# Exploring mutations in a minibinder for a cyclin-dependent kinases regulatory subunit

The target is the cyclin-dependent kinases regulatory subunit from Tremellomycetes.

Target sequence: MSKKTFTAEERRRAIEQFSPKIFYSDRYSDDEWEYRHVILPKQLWKFVPSGVLPEETWRSLGIRQSPGWEMYMRHGPEPHVLLFRRPKDYDLLNPPLSSGARAARRANLQQQLQAQQAH

Starting binder sequence: GDEDLEAIDLEGLSEAEREERLRAIRDAMGPSASQFARMLELYRENADDPDDPETQAEILRTIGRILRFVQPAAYRRFRDALRAVLQ

In silico complex, binder last:
Amino acid sequence: MSKKTFTAEERRRAIEQFSPKIFYSDRYSDDEWEYRHVILPKQLWKFVPSGVLPEETWRSLGIRQSPGWEMYMRHGPEPHVLLFRRPKDYDLLNPPLSSGARAARRANLQQQLQAQQAH
Amino acid sequence: GDEDLEAIDLEGLSEAEREERLRAIRDAMGPSASQFARMLELYRENADDPDDPETQAEILRTIGRILRFVQPAAYRRFRDALRAVLQ
Repeated sequence: MSKKTFTAEERRRAIEQFSPKIFYSDRYSDDEWEYRHVILPKQLWKFVPSGVLPEETWRSLGIRQSPGWEMYMRHGPEPHVLLFRRPKDYDLLNPPLSSGARAARRANLQQQLQAQQAH
Repeated sequence: GDEDLEAIDLEGLSEAEREERLRAIRDAMGPSASQFARMLELYRENADDPDDPETQAEILRTIGRILRFVQPAAYRRFRDALRAVLQ
């Protein structure tokens, strides 16, 4: 159990003030995944729980990124560096269009991807 | 295996010379230049004494360790930039 050195009010104020300073890397990928790393400014470091964080938890730190990202790893030497990945076909299934157009495209692409993954 | 990062040494350079070297490293990063500049800005803002030469060297080491872990291609560009600019 880690010892708290802050109040809920202190955390909320710091996140409000310093979330605009959060660094979001460019995307990079392999054959299966897109990746991104997020680096928190020093003023937020003490609020970061240990380990790999659930979506609700890392969003509560002020991290704002589109749906589909999952935190999968932490850079141990610099624990304020959070590593995210998302399936490479995610943007094809969920394009940044209106919700109606996105839903229709998602259904079409899901069918295509299932046909391609026939083994 | 971190010899290039451990070799970073900015002592003996003036503030202007250090800024020139940091800019040269960024420019040598090619497609990674903008990301490097943004990481550098973040860590300089995090530092208590961002103009101190050893602090600047440690910032570069931190960026290098991160890139080596998350983006090996960007790390190789960074390593090559360090060699070209600081050696």

Nothing here is tested at the bench: all structures and effects on binding are a model's predictions.

## Trial 1: Q35->H, F69->M, Q71->R

With the starting binder as the parent sequence, what follows from Q35->H in helix 3, F69->M in helix 4 and Q71->R in the next loop?

Prediction: Modelled binding is far weaker. In the parent sequence, Q35 meets target F23 and the D26 backbone, F69 rests on target M73, H75 and L83, and Q71 lies against target Y28. The variant cannot be placed reliably, so the cause is unclear.

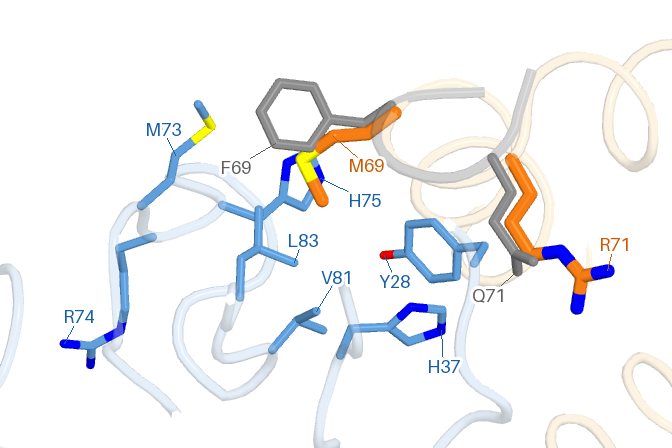
F69->M and Q71->R near target Y28, M73, H75 and L83, with old side chains gray, new ones orange and target residues blue. Dashes in these pictures mark polar contacts in a single prediction; the discussion ignores those that don't recur across predictions.

## Trial 2: Y43->F, R65->E

What if the binder loses a hydroxyl through Y43->F and reverses a charge through R65->E?

Prediction: The pair is predicted to be strongly deleterious. F43 still touches target I39 but cannot make the tyrosine's hydrogen bond to target H80. E65 loses the salt bridge to target E78 and may repel it. Binder R38 also loses its salt bridge to target D26.

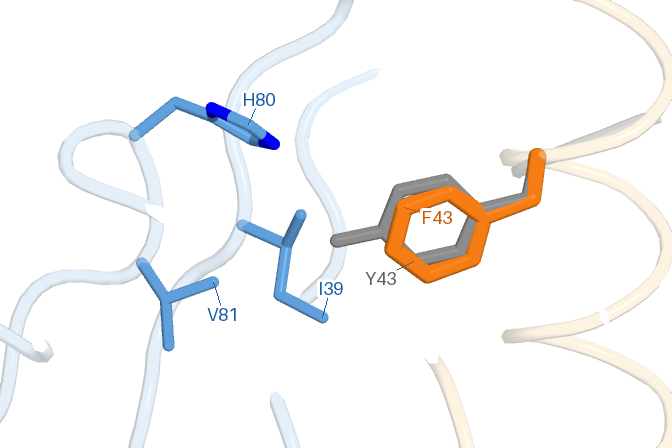
Y43->F beside target I39, H80 and V81.

## Trial 3: R65->K, I66->W, F69->Y

How does the binder's helix 4 respond to R65->K, I66->W and F69->Y?

Prediction: The variant underperforms badly in silico and has no dependable pose. I66 normally fits against target V81, where tryptophan may be too bulky, though the other two mutations could contribute.

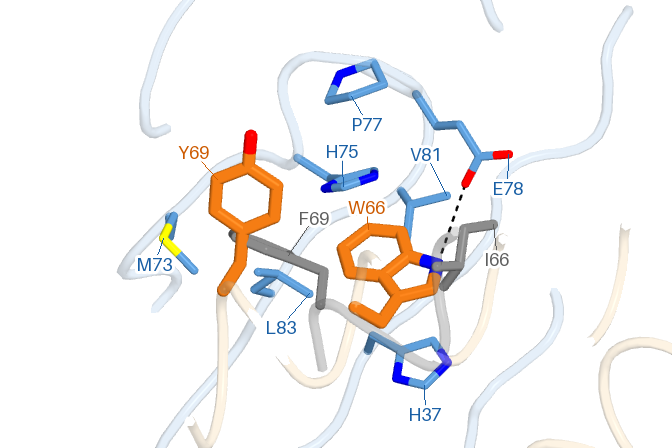
I66->W and F69->Y among target M73, H75, V81 and L83.

## Trial 4: R38->Y, Y43->Q, F69->M

What comes of moving the binder's aromatic rings with R38->Y, Y43->Q and F69->M?

Prediction: By the model, this design is much less likely to bind. Its placement is uncertain, but the original R38 lies on target F23, hydrogen-bonds to the target Y24 backbone and pairs with target D26. Tyrosine cannot supply that charge.

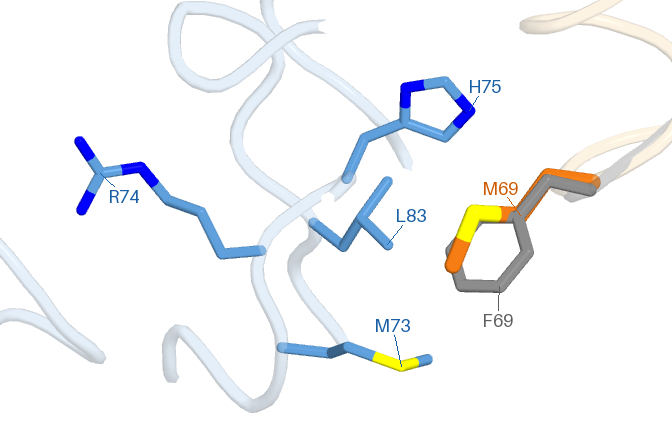
F69->M beside target M73, H75 and L83.

## Trial 5: R38->M, Y43->F

Does a less polar helix 3, with R38->M and Y43->F, suit the target?

Prediction: The predicted effect is strongly negative, and no clear binding arrangement emerges. These side chains cannot form the polar links to target Y24, D26 and H80. Since Y43->F still allows a pose in trial 2, losing R38 is the likelier reason for its absence here.

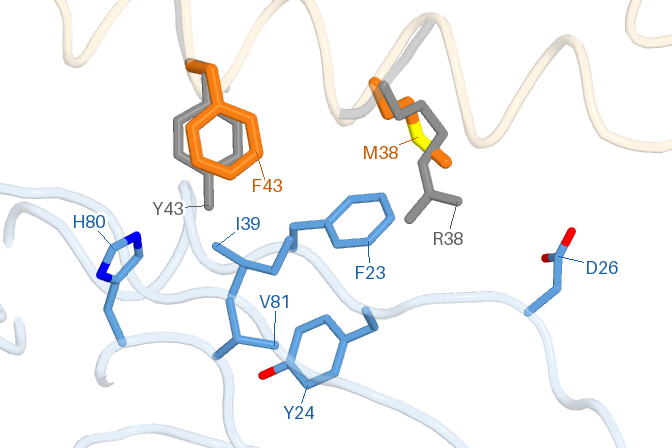
R38->M and Y43->F with target F23, D26, I39 and H80.

## Trial 6: E45->D, I66->T, F69->K

What happens when E45->D shortens an acid in helix 3 while I66->T and F69->K make helix 4 more polar?

Prediction: The combination is predicted to be neutral, so the parent sequence stays. D45 gains a salt bridge to target K21, and T66 trades target V81 for contact with H75 and a hydrogen bond to E78. K69 keeps only target H75. Binder Y43 switches its hydrogen bond from target H80 to E78, and binder R65 loses its salt bridge. Gains and losses plausibly cancel.

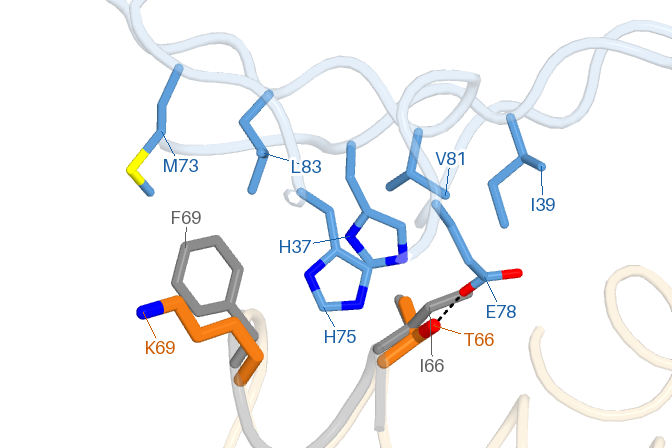
I66->T and F69->K near target M73, H75, E78 and V81.

## Trial 7: Q35->A, R38->S, Q71->Y

How does the binder fare when Q35->A and R38->S trim helix 3 and Q71->Y enlarges a loop residue?

Prediction: It falls far behind in silico, without a trustworthy pose. Alanine and serine are probably too short to replace the contacts with target F23 and D26.

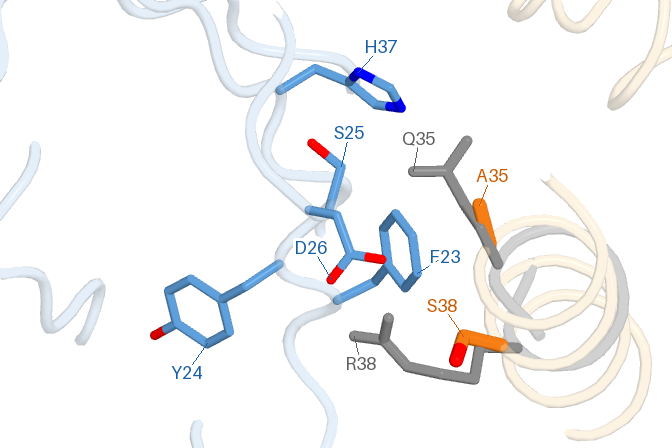
Q35->A and R38->S facing target F23, Y24 and D26.

## Trial 8: Q35->Y, D48->E

What do a ring in helix 3, Q35->Y, and a longer loop acid, D48->E, do for the binder?

Prediction: Predicted binding is much weaker. Y35 stays on target F23 but hydrogen-bonds to target H37 instead of the D26 backbone. E48 drops the salt bridge to target K42, and binder R38 drops its bridge to target D26. The new bond apparently cannot compensate.

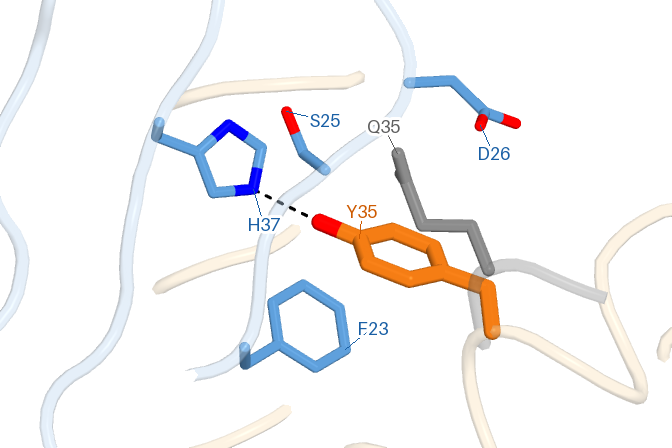
Q35->Y near target F23, D26 and H37.

## Trial 9: R65->L, F69->V

Are branched aliphatic side chains, from R65->L and F69->V, a match for helix 4?

Prediction: The mutations are predicted to be deleterious. Leucine cannot pair with target E78, and valine reaches target H75 but not M73 or L83. Binder Y43 and N46 also lose some packing, which suggests effects beyond helix 4.

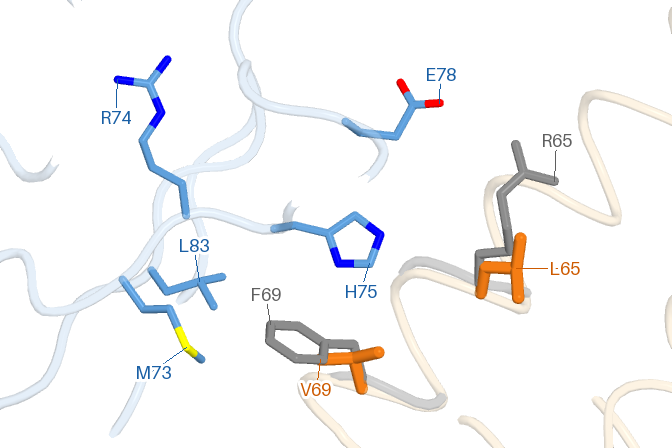
R65->L and F69->V with target M73, H75, E78 and L83.

## Trial 10: M39->W, N46->Q, Q71->Y

What if three binder side chains grow, through M39->W, N46->Q and Q71->Y?

Prediction: The variant underperforms in silico. W39 extends from target F23 to H37 and I39, Q46 preserves contacts with target P41 and K42, and Y71 remains on target Y28. However, binder Y43 loses its packing and binder D48 its salt bridge, perhaps because tryptophan shifts helix 3.

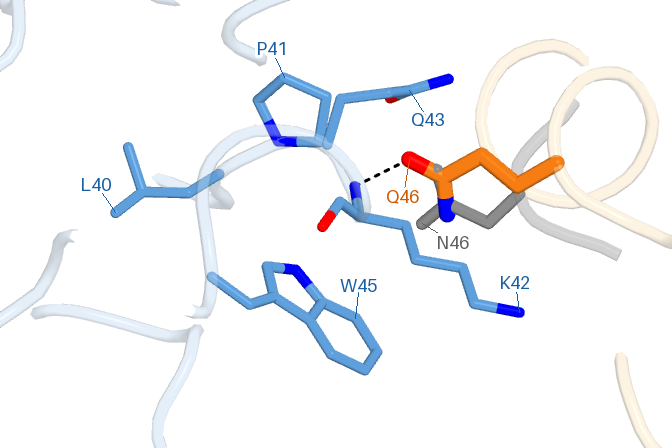
N46->Q beside target P41, K42 and Q43.

## Trial 11: L42->F, Y43->I, Q71->Y

What results from moving a ring along helix 3 with L42->F and Y43->I, alongside Q71->Y?

Prediction: Binding is far less likely, by the model. F42 adds target F23 to the leucine's contacts with I39 and P41, and Y71 keeps target Y28. I43, though, makes no lasting contact. Losing the tyrosine's hold on target I39 and H80 is a plausible cause.

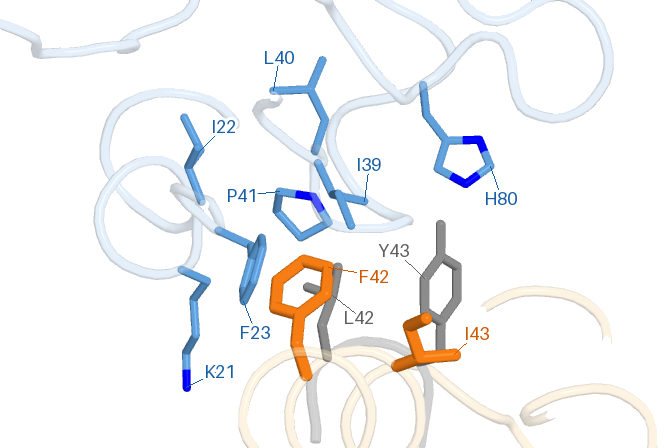
L42->F and Y43->I near target F23, I39, P41 and H80.

## Trial 12: L42->F, F69->S

How does adding a ring to helix 3 with L42->F combine with removing one from helix 4 with F69->S?

Prediction: The pair is predicted to be strongly beneficial, and both mutations enter the parent sequence. F42 spans target F23, I39 and P41, probably covering this hydrophobic patch better than leucine. S69 exchanges packing for a hydrogen bond to target H75. Binder Y43 loses packing on target H80 but retains the hydrogen bond missing in trial 11. Neither mutation is tested alone, so the credit cannot be divided.

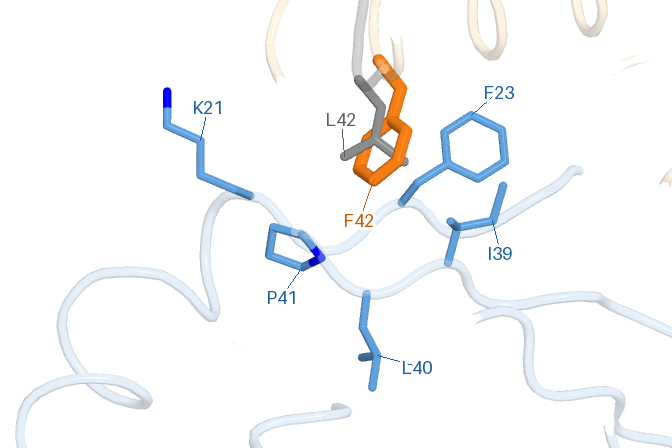
L42->F against target F23, I39 and P41.

## Trial 13: T62->K, V70->H

What do T62->K in helix 4 and V70->H in the following loop do to the new parent sequence?

Prediction: Predicted binding is about the same, and neither is kept. Both retain their target neighbours, E78 for K62 and Y28 and L83 for H70, which adds a hydrogen bond to target H75. Binder E45 pairs with target K21, but binder Y43 swaps target H80 for E78 and binder I66 leaves target V81, possibly offsetting the gains.

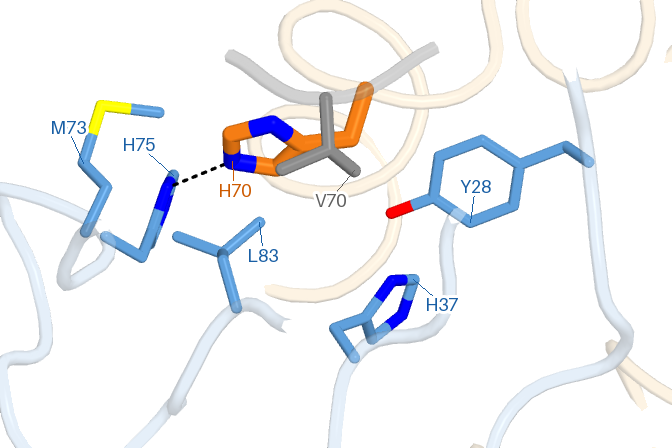
V70->H among target Y28, H75 and L83.

## Trial 14: F42->L, T62->I, S69->F

What if F42->L and S69->F restore the binder's starting residues while T62->I is added?

Prediction: The predicted effect is negative. F69 regains target M73, H75 and L83, and I62 stays on target E78, but L42 touches only target I39. Its lost reach to target F23 and P41 may explain the decline, although binder V70 also leaves target Y28.

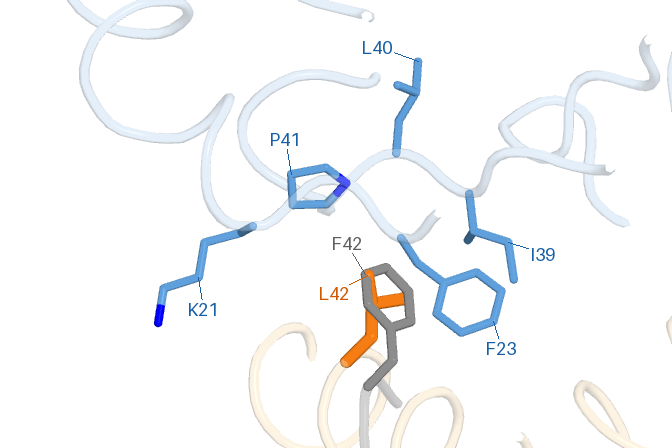
F42->L beside target F23, I39 and P41.

## Trial 15: R38->L, I66->T, Q71->L

How does the binder handle two new leucines, R38->L and Q71->L, together with I66->T?

Prediction: Computed binding is far weaker, and the binder's position is unresolved. I66->T is tolerated within trial 6, so suspicion falls more on the leucines, especially L38, which has no charge to offer target D26.

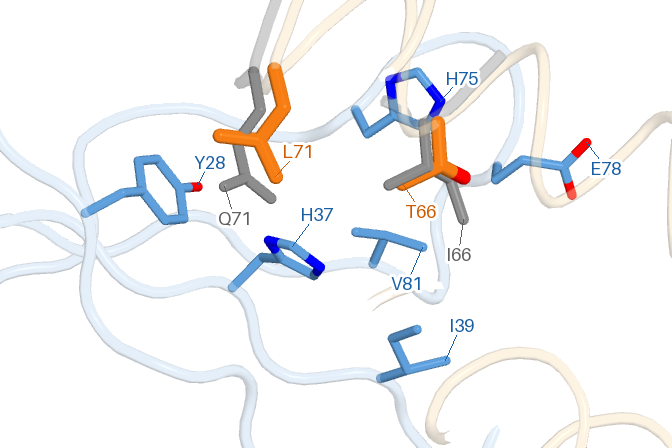
I66->T and Q71->L near target Y28, H37, E78 and V81.

## Trial 16: R38->H, V70->M

What is the effect of R38->H in helix 3 with V70->M in the loop?

Prediction: The design underperforms by a wide margin in silico and lacks a credible pose. Histidine is shorter than arginine and mostly uncharged, so it probably serves target D26 poorly. Methionine may also disturb the valine's site on target Y28 and L83.

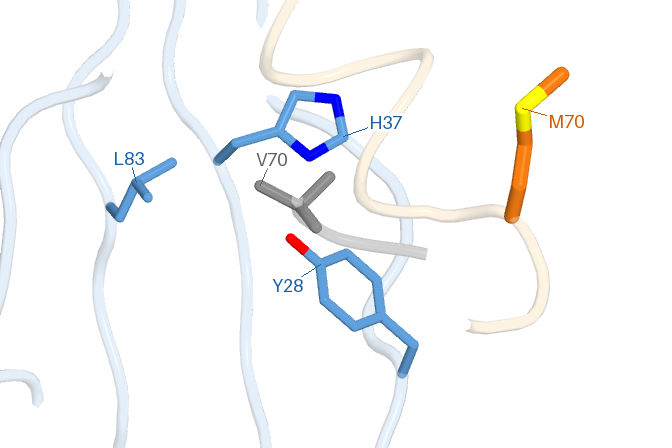
V70->M, laid onto the parent sequence's pose, near target Y28, H37 and L83.

## Trial 17: Q35->M, D48->P

What happens when Q35->M and D48->P replace two polar binder residues?

Prediction: The model finds binding less likely. Methionine cannot reproduce the glutamine's hydrogen bond to the target D26 backbone. D48 only grazes target K42 in this parent sequence, so proline gives up little contact, though it may strain the loop.

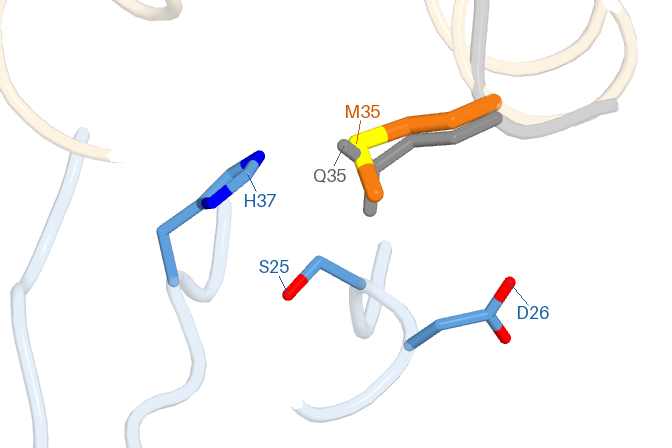
Q35->M near target S25, D26 and H37.

## Trial 18: N46->Q, S69->F, V70->P

How do N46->Q in helix 3, S69->F in helix 4 and the adjacent V70->P act together?

Prediction: The variant outperforms the parent sequence in silico, and all three are kept. Q46 retains the contact with target P41 and hydrogen bonds to K42, and adds packing on K42. F69 trades its predecessor's hydrogen bond for target M73 and L83. P70 stays on target Y28 and L83 and may stiffen the loop. Binder I66 reaches target I39 as binder Y43 leaves it, and the binder R65 backbone bonds to target H75. The gain cannot be assigned to one mutation.

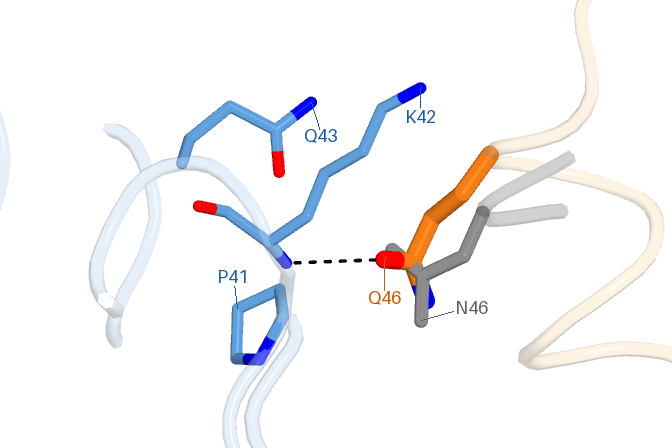
N46->Q alongside target P41, K42 and Q43.

## The final design: L42->F, N46->Q, V70->P

The best design comes from trial 18, with predicted binding far stronger than at the start and a confidently modelled interface.

Final sequence: GDEDLEAIDLEGLSEAEREERLRAIRDAMGPSASQFARMLEFYREQADDPDDPETQAEILRTIGRILRFPQPAAYRRFRDALRAVLQ

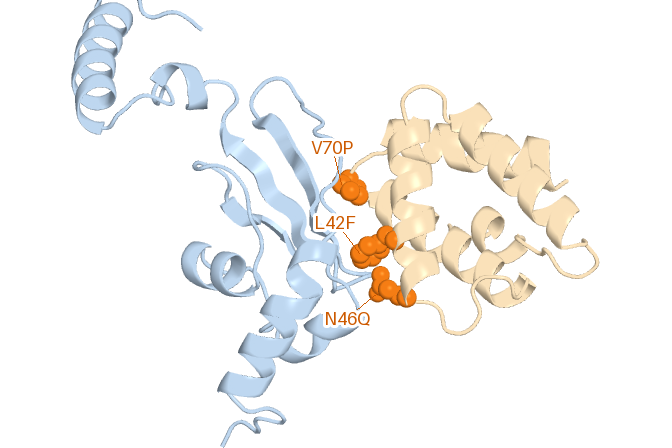
The whole final complex, with the target pale blue, the binder pale orange and the side chains from L42->F, N46->Q and V70->P as orange spheres.

## What this target wants from a binder

On binder helix 3, the predictions favor a hydrophobic centre flanked by polar anchors. Phenylalanine at 42 covers target F23, I39 and P41. Arginine at 38 engages target F23, Y24 and D26, glutamine at 35 bonds to the target D26 backbone, tyrosine at 43 bonds to target H80, and an amide at 46 holds target K42.

On helix 4 and its loop, they favor arginine at 65 opposite target E78, isoleucine at 66 on target I39 and V81, and F69, P70 and Q71 across target M73, L83 and Y28. Position 69 depends on context, since serine and phenylalanine each appear in an improved design.

The predictions argue most strongly against replacing binder R38 or Y43: every such variant does far worse, though always with other mutations present. Variants that change Q35 or Q71, remove the positive charge at 65, or put tryptophan at 39 or 66 also underperform. Added bulk appears most useful when it leaves the polar anchors in place.